Antibody variants against the UPF0438 protein YifE

The target is YifE from Gallaecimonas, possibly a single domain of it: MNSFMSGKKFFDDLNYPRGFQRSGDFTITEANVLTDKGMGMHLLASGQREPMTSDEQRFVSVCRGEVPASSVEEKVWMKYLNRITQRRHIYTICDAPARNGTPDFDTSDSSDE

The starting binder is an antibody Fv: VH: QVQLQESGPGLVKPSETLSLTCTVSGFSVSDGYWHWVRQAPGKGLEWLGVILDEENTYYNTPFTSRLTISVDTSKNQFSLKLSSVTAADTAVYYCARESEEGIDHWGQGTLVTVSS VL: EIVLTQSPDFQSVTPKEKVTITCRASQSVADGLHWYQQKPDQSPKLLIKHASTLHSGIPSRFSGSGSGTDFTLTINSLEAEDAATYYCQQASGDQATFGQGTKLEIK

The two are predicted to dock like this:
Amino acid sequence: MNSFMSGKKFFDDLNYPRGFQRSGDFTITEANVLTDKGMGMHLLASGQREPMTSDEQRFVSVCRGEVPASSVEEKVWMKYLNRITQRRHIYTICDAPARNGTPDFDTSDSSDE
Amino acid sequence: QVQLQESGPGLVKPSETLSLTCTVSGFSVSDGYWHWVRQAPGKGLEWLGVILDEENTYYNTPFTSRLTISVDTSKNQFSLKLSSVTAADTAVYYCARESEEGIDHWGQGTLVTVSS
Amino acid sequence: EIVLTQSPDFQSVTPKEKVTITCRASQSVADGLHWYQQKPDQSPKLLIKHASTLHSGIPSRFSGSGSGTDFTLTINSLEAEDAATYYCQQASGDQATFGQGTKLEIK
């Protein structure tokens, strides 16, 4: 199985500075999918990576709103996007789907990187 | 007060199918991910699989050809079927719930003996 | 498959003593390592999630540490009720595994 793999773990230090598993938002299973496959899912969702498997092709279609989420990867990614939108709704000017946790030039104090 | 209770035959003949049901109370079976874990007498815990919903199930790799986990939302139950059993499948079988708090609700376990 | 190897397999311990149990993963699991306690004839009980987060209701004498491949469960000032078998567990990808277990008995 090589779908969604990128060779890098996925982190979102802006929205989840202590990681997905410690957030209370995700089960162990969901957090593992995000950590292990989230970089690949992010790159596919943003169009920076072309889908190479049927699972990845379906995932991209879900991200475009063409079909409903069904697989674990699709459901977990949509859950993640929904949660970062909810977490930032009050405090941000713009919601950006598929955030990977790297902040832009804001002045927030962060111990990651 | 979430409760999980395993039920099914305690004795299964070799080559037959072991079939267990976990009845869930206090929570909807649609709320959480549902695990089966077993423990052979005097041995450690062995993860068998997890069902996330009617469409998505993960199985421990050696069991993929023999194991089926399913959910019945109308009965608030989930089930295990293990085909072609041998004496090596004799164990206490546990069902368990995974939530954002972890895998923190477990059934009492039920012993299934595979014997002629 | 990620194999979890616990050490020791068995330890006879004295009350009030500090006890350390280790778990080594065959490849990195980041902080996705969890600890369970199982007393004789009982179901497993979650102690620690994500290497170091104490589950609700677990006494503070239990603590966990580590990341990557090497993890430690520590019981500060052992109580008699802590006699049990302890398991580490990880979930990665679509698989989960338990360590082989560490049995603690009171001297």

Binder residues carry the prefix H: or L: for the heavy or light chain, and target residues have no prefix. Numbering is sequential along each chain and follows no antibody scheme. The structures and all effects on binding are a computer model's estimates, presumably reasonable but not measured.

The site centers on the target loop G24 to T27 and the helix that follows, from I28 to D36. The heavy chain covers the start of this helix and reaches a second patch, formed by the loop residues S70 and S71 and the helical residues V72, K75 and K79. The light chain meets I28, N32 and D36, along with Q21 and R22.

The first candidate carries H:E98Q in CDR-H3. The starting glutamate rests against T27 and hydrogen bonds to T27, T29 and the backbone of I28 and T29. Introduce this mutation and the result is a decline in predicted binding. The variant cannot be placed reliably on the target. A likely reason is that the exposed backbone NH groups at the start of a helix favor a charged carboxylate over a neutral amide. The starting sequence remains the working design.

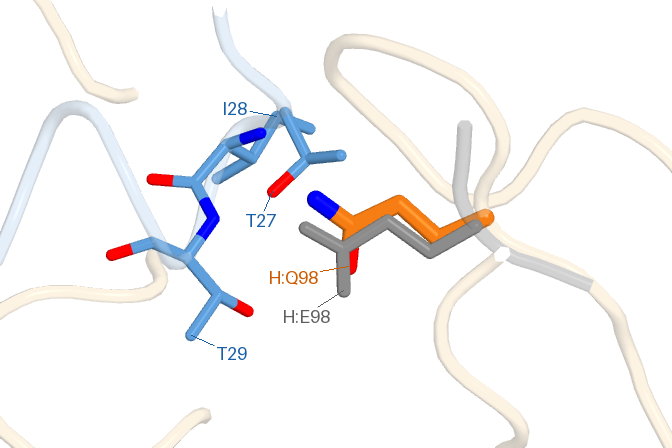
H:E98Q is laid onto the earlier pose beside T27, I28 and T29, with the old side chain gray, the new one orange and target residues blue. Only one of the repeated predictions is pictured each time, with dashes for its possible hydrogen bonds; some don't hold up in repeat predictions, and the text doesn't count them.

H:E98D shortens the same glutamate, the partner of T27, I28 and T29, while keeping its charge. In terms of predicted binding, it is a step backward from the working design, and it is set aside. No dependable pose emerges. Charge alone appears insufficient, perhaps because aspartate cannot reach the same hydrogen bond donors.

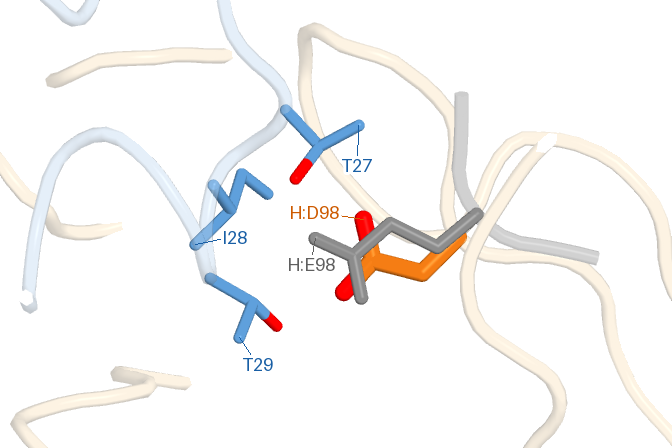
H:E98D is superimposed on the earlier pose, with T27, I28 and T29.

In CDR-H2, H:D53Y replaces an aspartate that forms a salt bridge with K75. In this binder, the mutation reduces predicted binding, so H:D53 stays. The tyrosine's placement is uncertain, but a bulky neutral ring presumably makes a poor substitute for the lysine's charged partner.

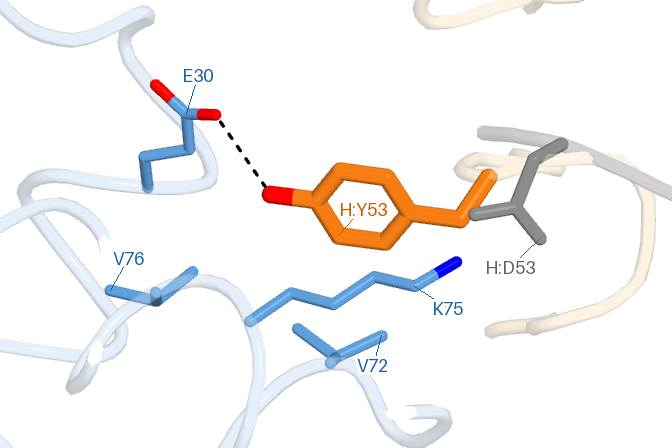
H:D53Y is shown with E30, V72, K75 and V76.

The next candidate, L:S52D, alters a CDR-L2 serine that only grazes R22. It seems from the prediction that this variant binds the target more strongly than the working design. The aspartate forms a salt bridge with R22, which already pairs with L:D31, and turning a marginal contact into a charge pair probably explains the gain. L:S52D enters the working design.

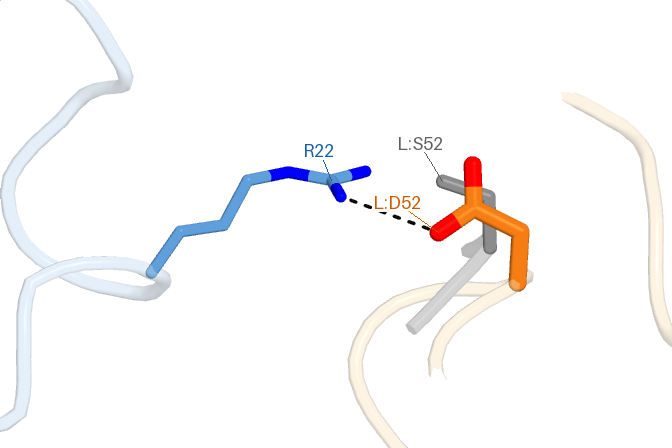
L:S52D is shown beside R22.

L:D52L exchanges that aspartate, now paired with R22, for a nonpolar side chain of similar shape. Introduce it and what follows is a decline in computed binding. Leucine lies against R22, and the backbone of L:G93 regains a hydrogen bond to D36 seen in the starting complex. These apparently do not make up for the salt bridge, and L:D52 is retained.

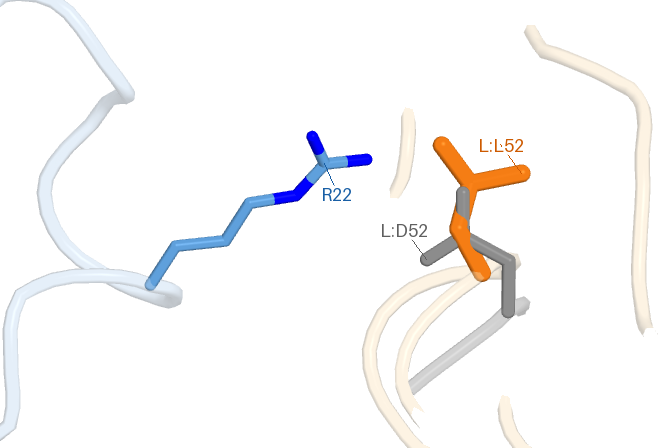
L:D52L is shown beside R22.

H:Y33W/H:Y58F changes two tyrosines. H:Y33 in CDR-H1 sits against T27, T29 and E30 and hydrogen bonds to E30, while H:Y58 in CDR-H2 touches V72. For predicted binding, the pair is a large step backward and is not kept. The model finds no trustworthy arrangement of the complex. Tryptophan may be too broad for the site and lacks the hydroxyl that suits E30, but the effects of the two mutations cannot be separated.

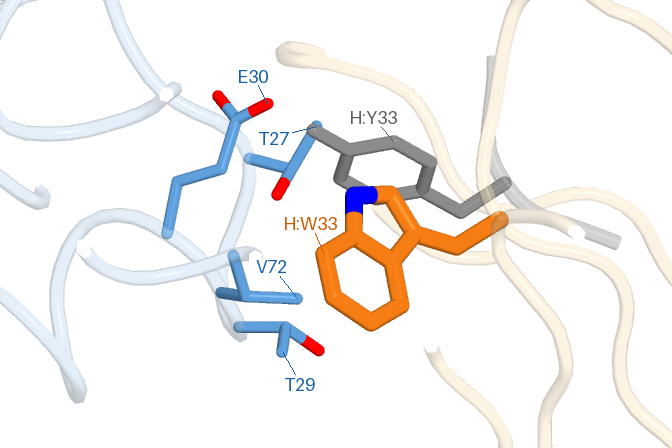
H:Y33W appears with T27, T29, E30 and V72.

H:N56V replaces a CDR-H2 asparagine that hydrogen bonds to the backbone of S70 and lies along S71 and V72. In this binder, the mutation sharply reduces expected binding, and the asparagine stays. The new contacts cannot be assigned with confidence. A valine side chain cannot hydrogen bond to the target loop, and its branching close to the backbone may also fit poorly.

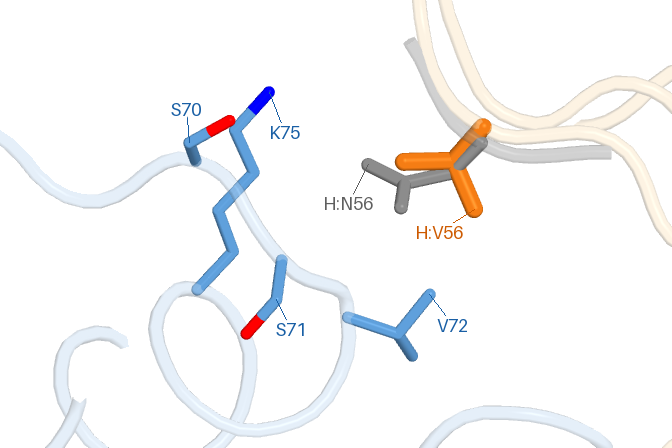
H:N56V is laid onto the earlier pose near S70, S71, V72 and K75.

H:D53N/H:G102P changes both the aspartate paired with K75 and a CDR-H3 glycine that brushes I28. In the model, this variant seems to bind far less strongly than the working design, and it is dropped. Its pose is unresolved. Asparagine removes the charge facing K75, while proline could distort CDR-H3, so either or both may be responsible.

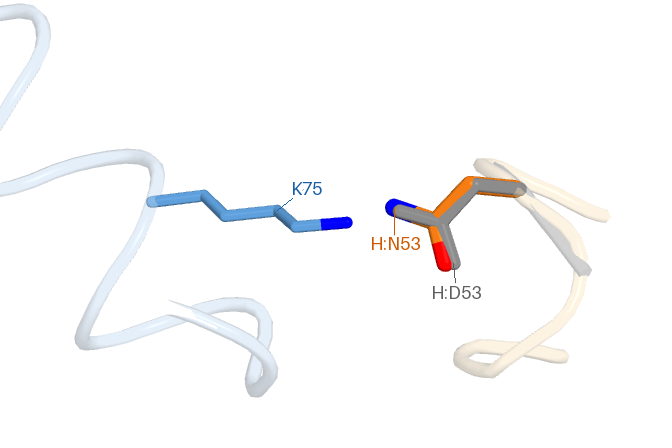
H:D53N is superimposed on the earlier pose beside K75.

L:A30L/L:T53E involves a CDR-L1 alanine with no lasting target contact and a CDR-L2 threonine at the fringe of R22. Introduce the pair and the result is a large improvement in predicted binding. L:L30 now packs against the target loop residue F11, L:E53 still only skims R22, and the L:G93 backbone bond to D36 returns. The leucine plausibly buries nonpolar surface, and the glutamate may attract the arginine from a distance, though neither is tested alone. Both join the working design.

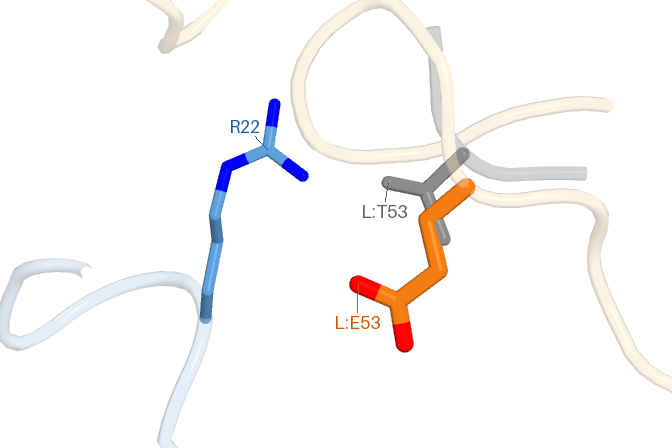
L:T53E is shown with R22.

H:S99T adds a methyl group to a CDR-H3 serine in light contact with T27 and I28. In terms of computed binding, this is a step back from the working design, which keeps serine. Threonine retains only a faint contact with T27. So small a change in contacts does not clearly explain the loss.

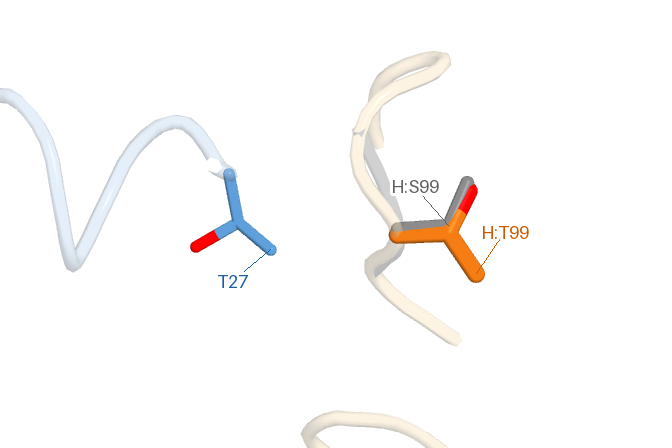
H:S99T is shown next to T27.

H:E100K/L:D52S alters two acidic residues. H:E100 in CDR-H3 lies along G24, D25, F26 and T27 and forms a salt bridge with K79, although it is also near the like charge of E30. L:D52 pairs with R22. In this binder, the combination greatly reduces predicted binding and is rejected. No reliable pose results. Serine at L:52 has already fared worse than aspartate, and the new lysine may be repelled by K79, but its share of the loss is unknown.

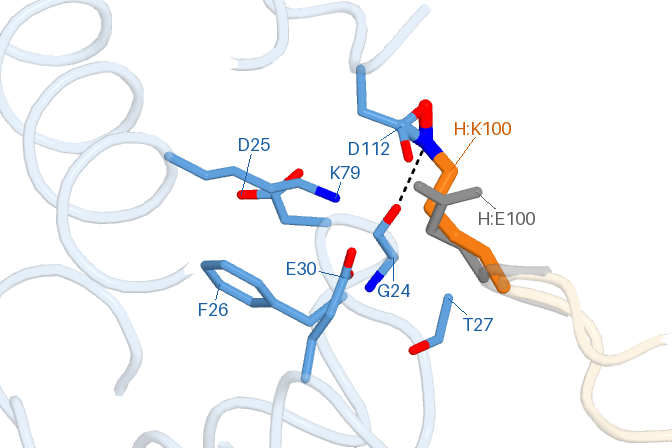
H:E100K appears with G24 to T27, E30, K79 and D112.

In CDR-L3, L:A96F enlarges an alanine that has no consistent contact with the target. The prediction suggests that this variant binds more strongly than the working design. The phenyl ring settles against I28, which also touches L:H34, and probably fills space around this nonpolar side chain that alanine leaves open. The mutation is carried forward.

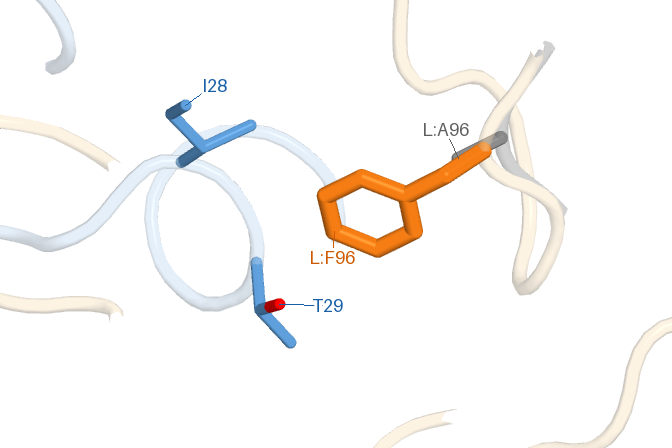
L:A96F is shown with I28 and T29.

H:E98T/H:S99D changes the glutamate bonded to the start of the target helix and the adjacent serine that grazes T27 and I28. Introduce both and what follows is a steep decline in expected binding, so neither is adopted. The geometry of the complex is uncertain. Threonine is short and uncharged, and an acid one position along apparently cannot stand in for the glutamate and may carry a cost of its own.

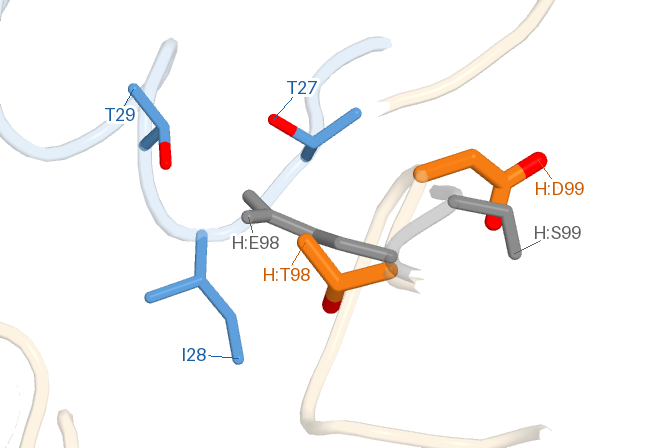
H:E98T/H:S99D is laid onto the earlier pose by T27, I28 and T29.

H:N56L/L:E53W replaces the asparagine that contacts S70, S71 and V72 and the glutamate that now lightly touches R18 and R22. In terms of modelled binding, the pair is a long step backward, and the working design is unchanged. Leucine keeps only the V72 contact, while tryptophan leans on R22. Also lost are the hydrogen bonds from H:E55 to S70 and L:G93 to D36, and the packing of L:L30 against F11. Together with H:N56V, this suggests a need for hydrogen bonding at H:56, although the tryptophan may contribute.

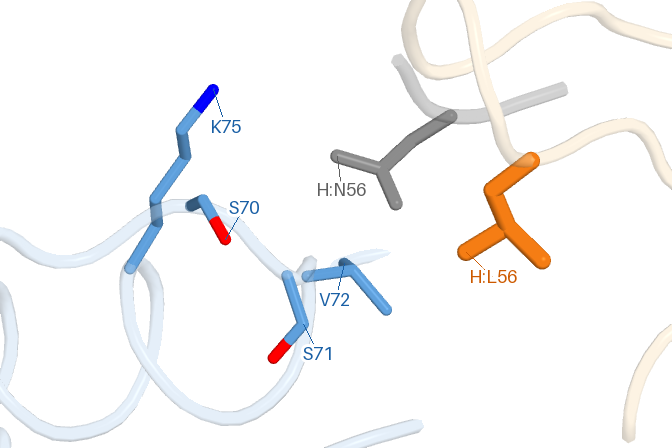
H:N56L appears with S70, S71, V72 and K75.

H:E98L puts leucine in place of the glutamate that hydrogen bonds to T27, I28 and T29. In this binder, the mutation markedly reduces predicted binding and is discarded. The variant has no well-defined pose. A hydrocarbon side chain would presumably leave the threonine hydroxyls and backbone NH groups without their acceptor.

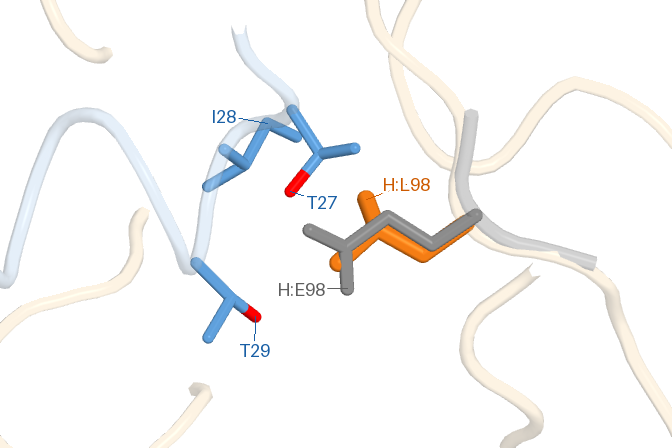
H:E98L is superimposed on the earlier pose near T27, I28 and T29.

L:H50G removes the side chain of a CDR-L2 histidine that packs against Q21 and R22 and hydrogen bonds with both, partly through backbone atoms. It seems from the model that the variant binds about as strongly as the working design. Glycine scarcely reaches either residue, and H:N56 loses touch with S71. However, L:D31 now packs against Q21 and R22, and H:I103 against I28, which may compensate. The working design keeps histidine.

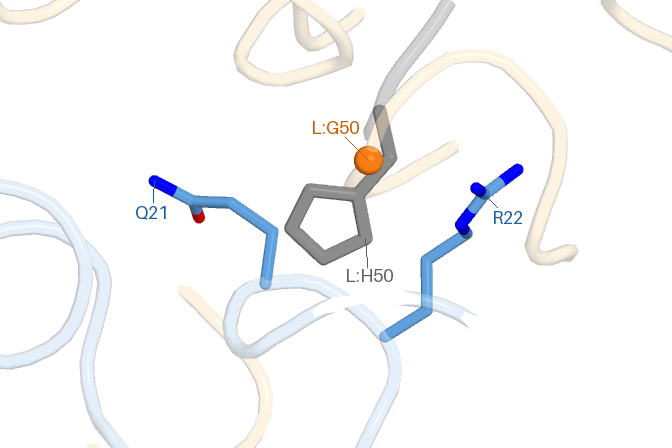
L:H50G is shown with Q21 and R22.

The best design overall carries L:A30L/L:S52D/L:T53E/L:A96F. Its interface is modelled with confidence, and it is predicted to bind far better than the starting antibody.

Its sequence is: VH: QVQLQESGPGLVKPSETLSLTCTVSGFSVSDGYWHWVRQAPGKGLEWLGVILDEENTYYNTPFTSRLTISVDTSKNQFSLKLSSVTAADTAVYYCARESEEGIDHWGQGTLVTVSS VL: EIVLTQSPDFQSVTPKEKVTITCRASQSVLDGLHWYQQKPDQSPKLLIKHADELHSGIPSRFSGSGSGTDFTLTINSLEAEDAATYYCQQASGDQFTFGQGTKLEIK

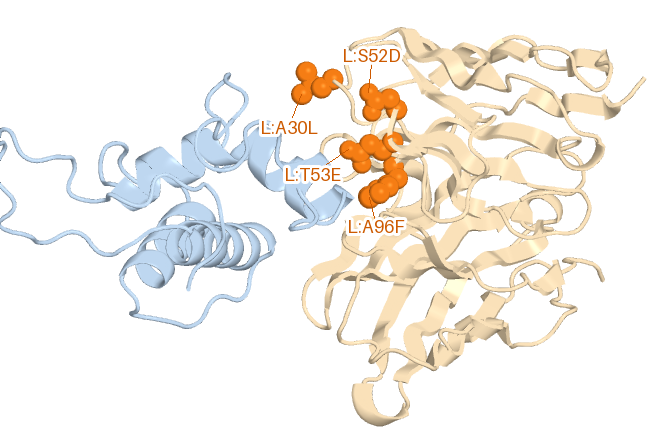
The whole final complex has the target in pale blue, the binder in pale orange and the side chains that differ from the start as orange spheres.

The predictions favor a binder that meets the start of the I28 helix with a carboxylate of suitable reach. Glutamate at H:98 outperforms glutamine, aspartate and leucine, and its neighbor H:99 does better as serine than as threonine. At the second patch, the preference is for asparagine at H:56, bonded to the S70 backbone, and aspartate at H:53, facing K75. Tyrosine at H:33 and glutamate at H:100 also appear worth keeping, though the evidence comes from their contacts and from paired mutations.

On the light chain, the predictions favor an acid at L:52 for R22 and a large nonpolar side chain, here phenylalanine, at L:96 for I28. Leucine at L:30, beside F11, and glutamate at L:53 are favored as a pair, while L:50 tolerates the loss of its side chain. The changes to avoid are those that strip acids from the target's lysines and R22, or that put nonpolar side chains where H:E98 and H:N56 bond to the target backbone.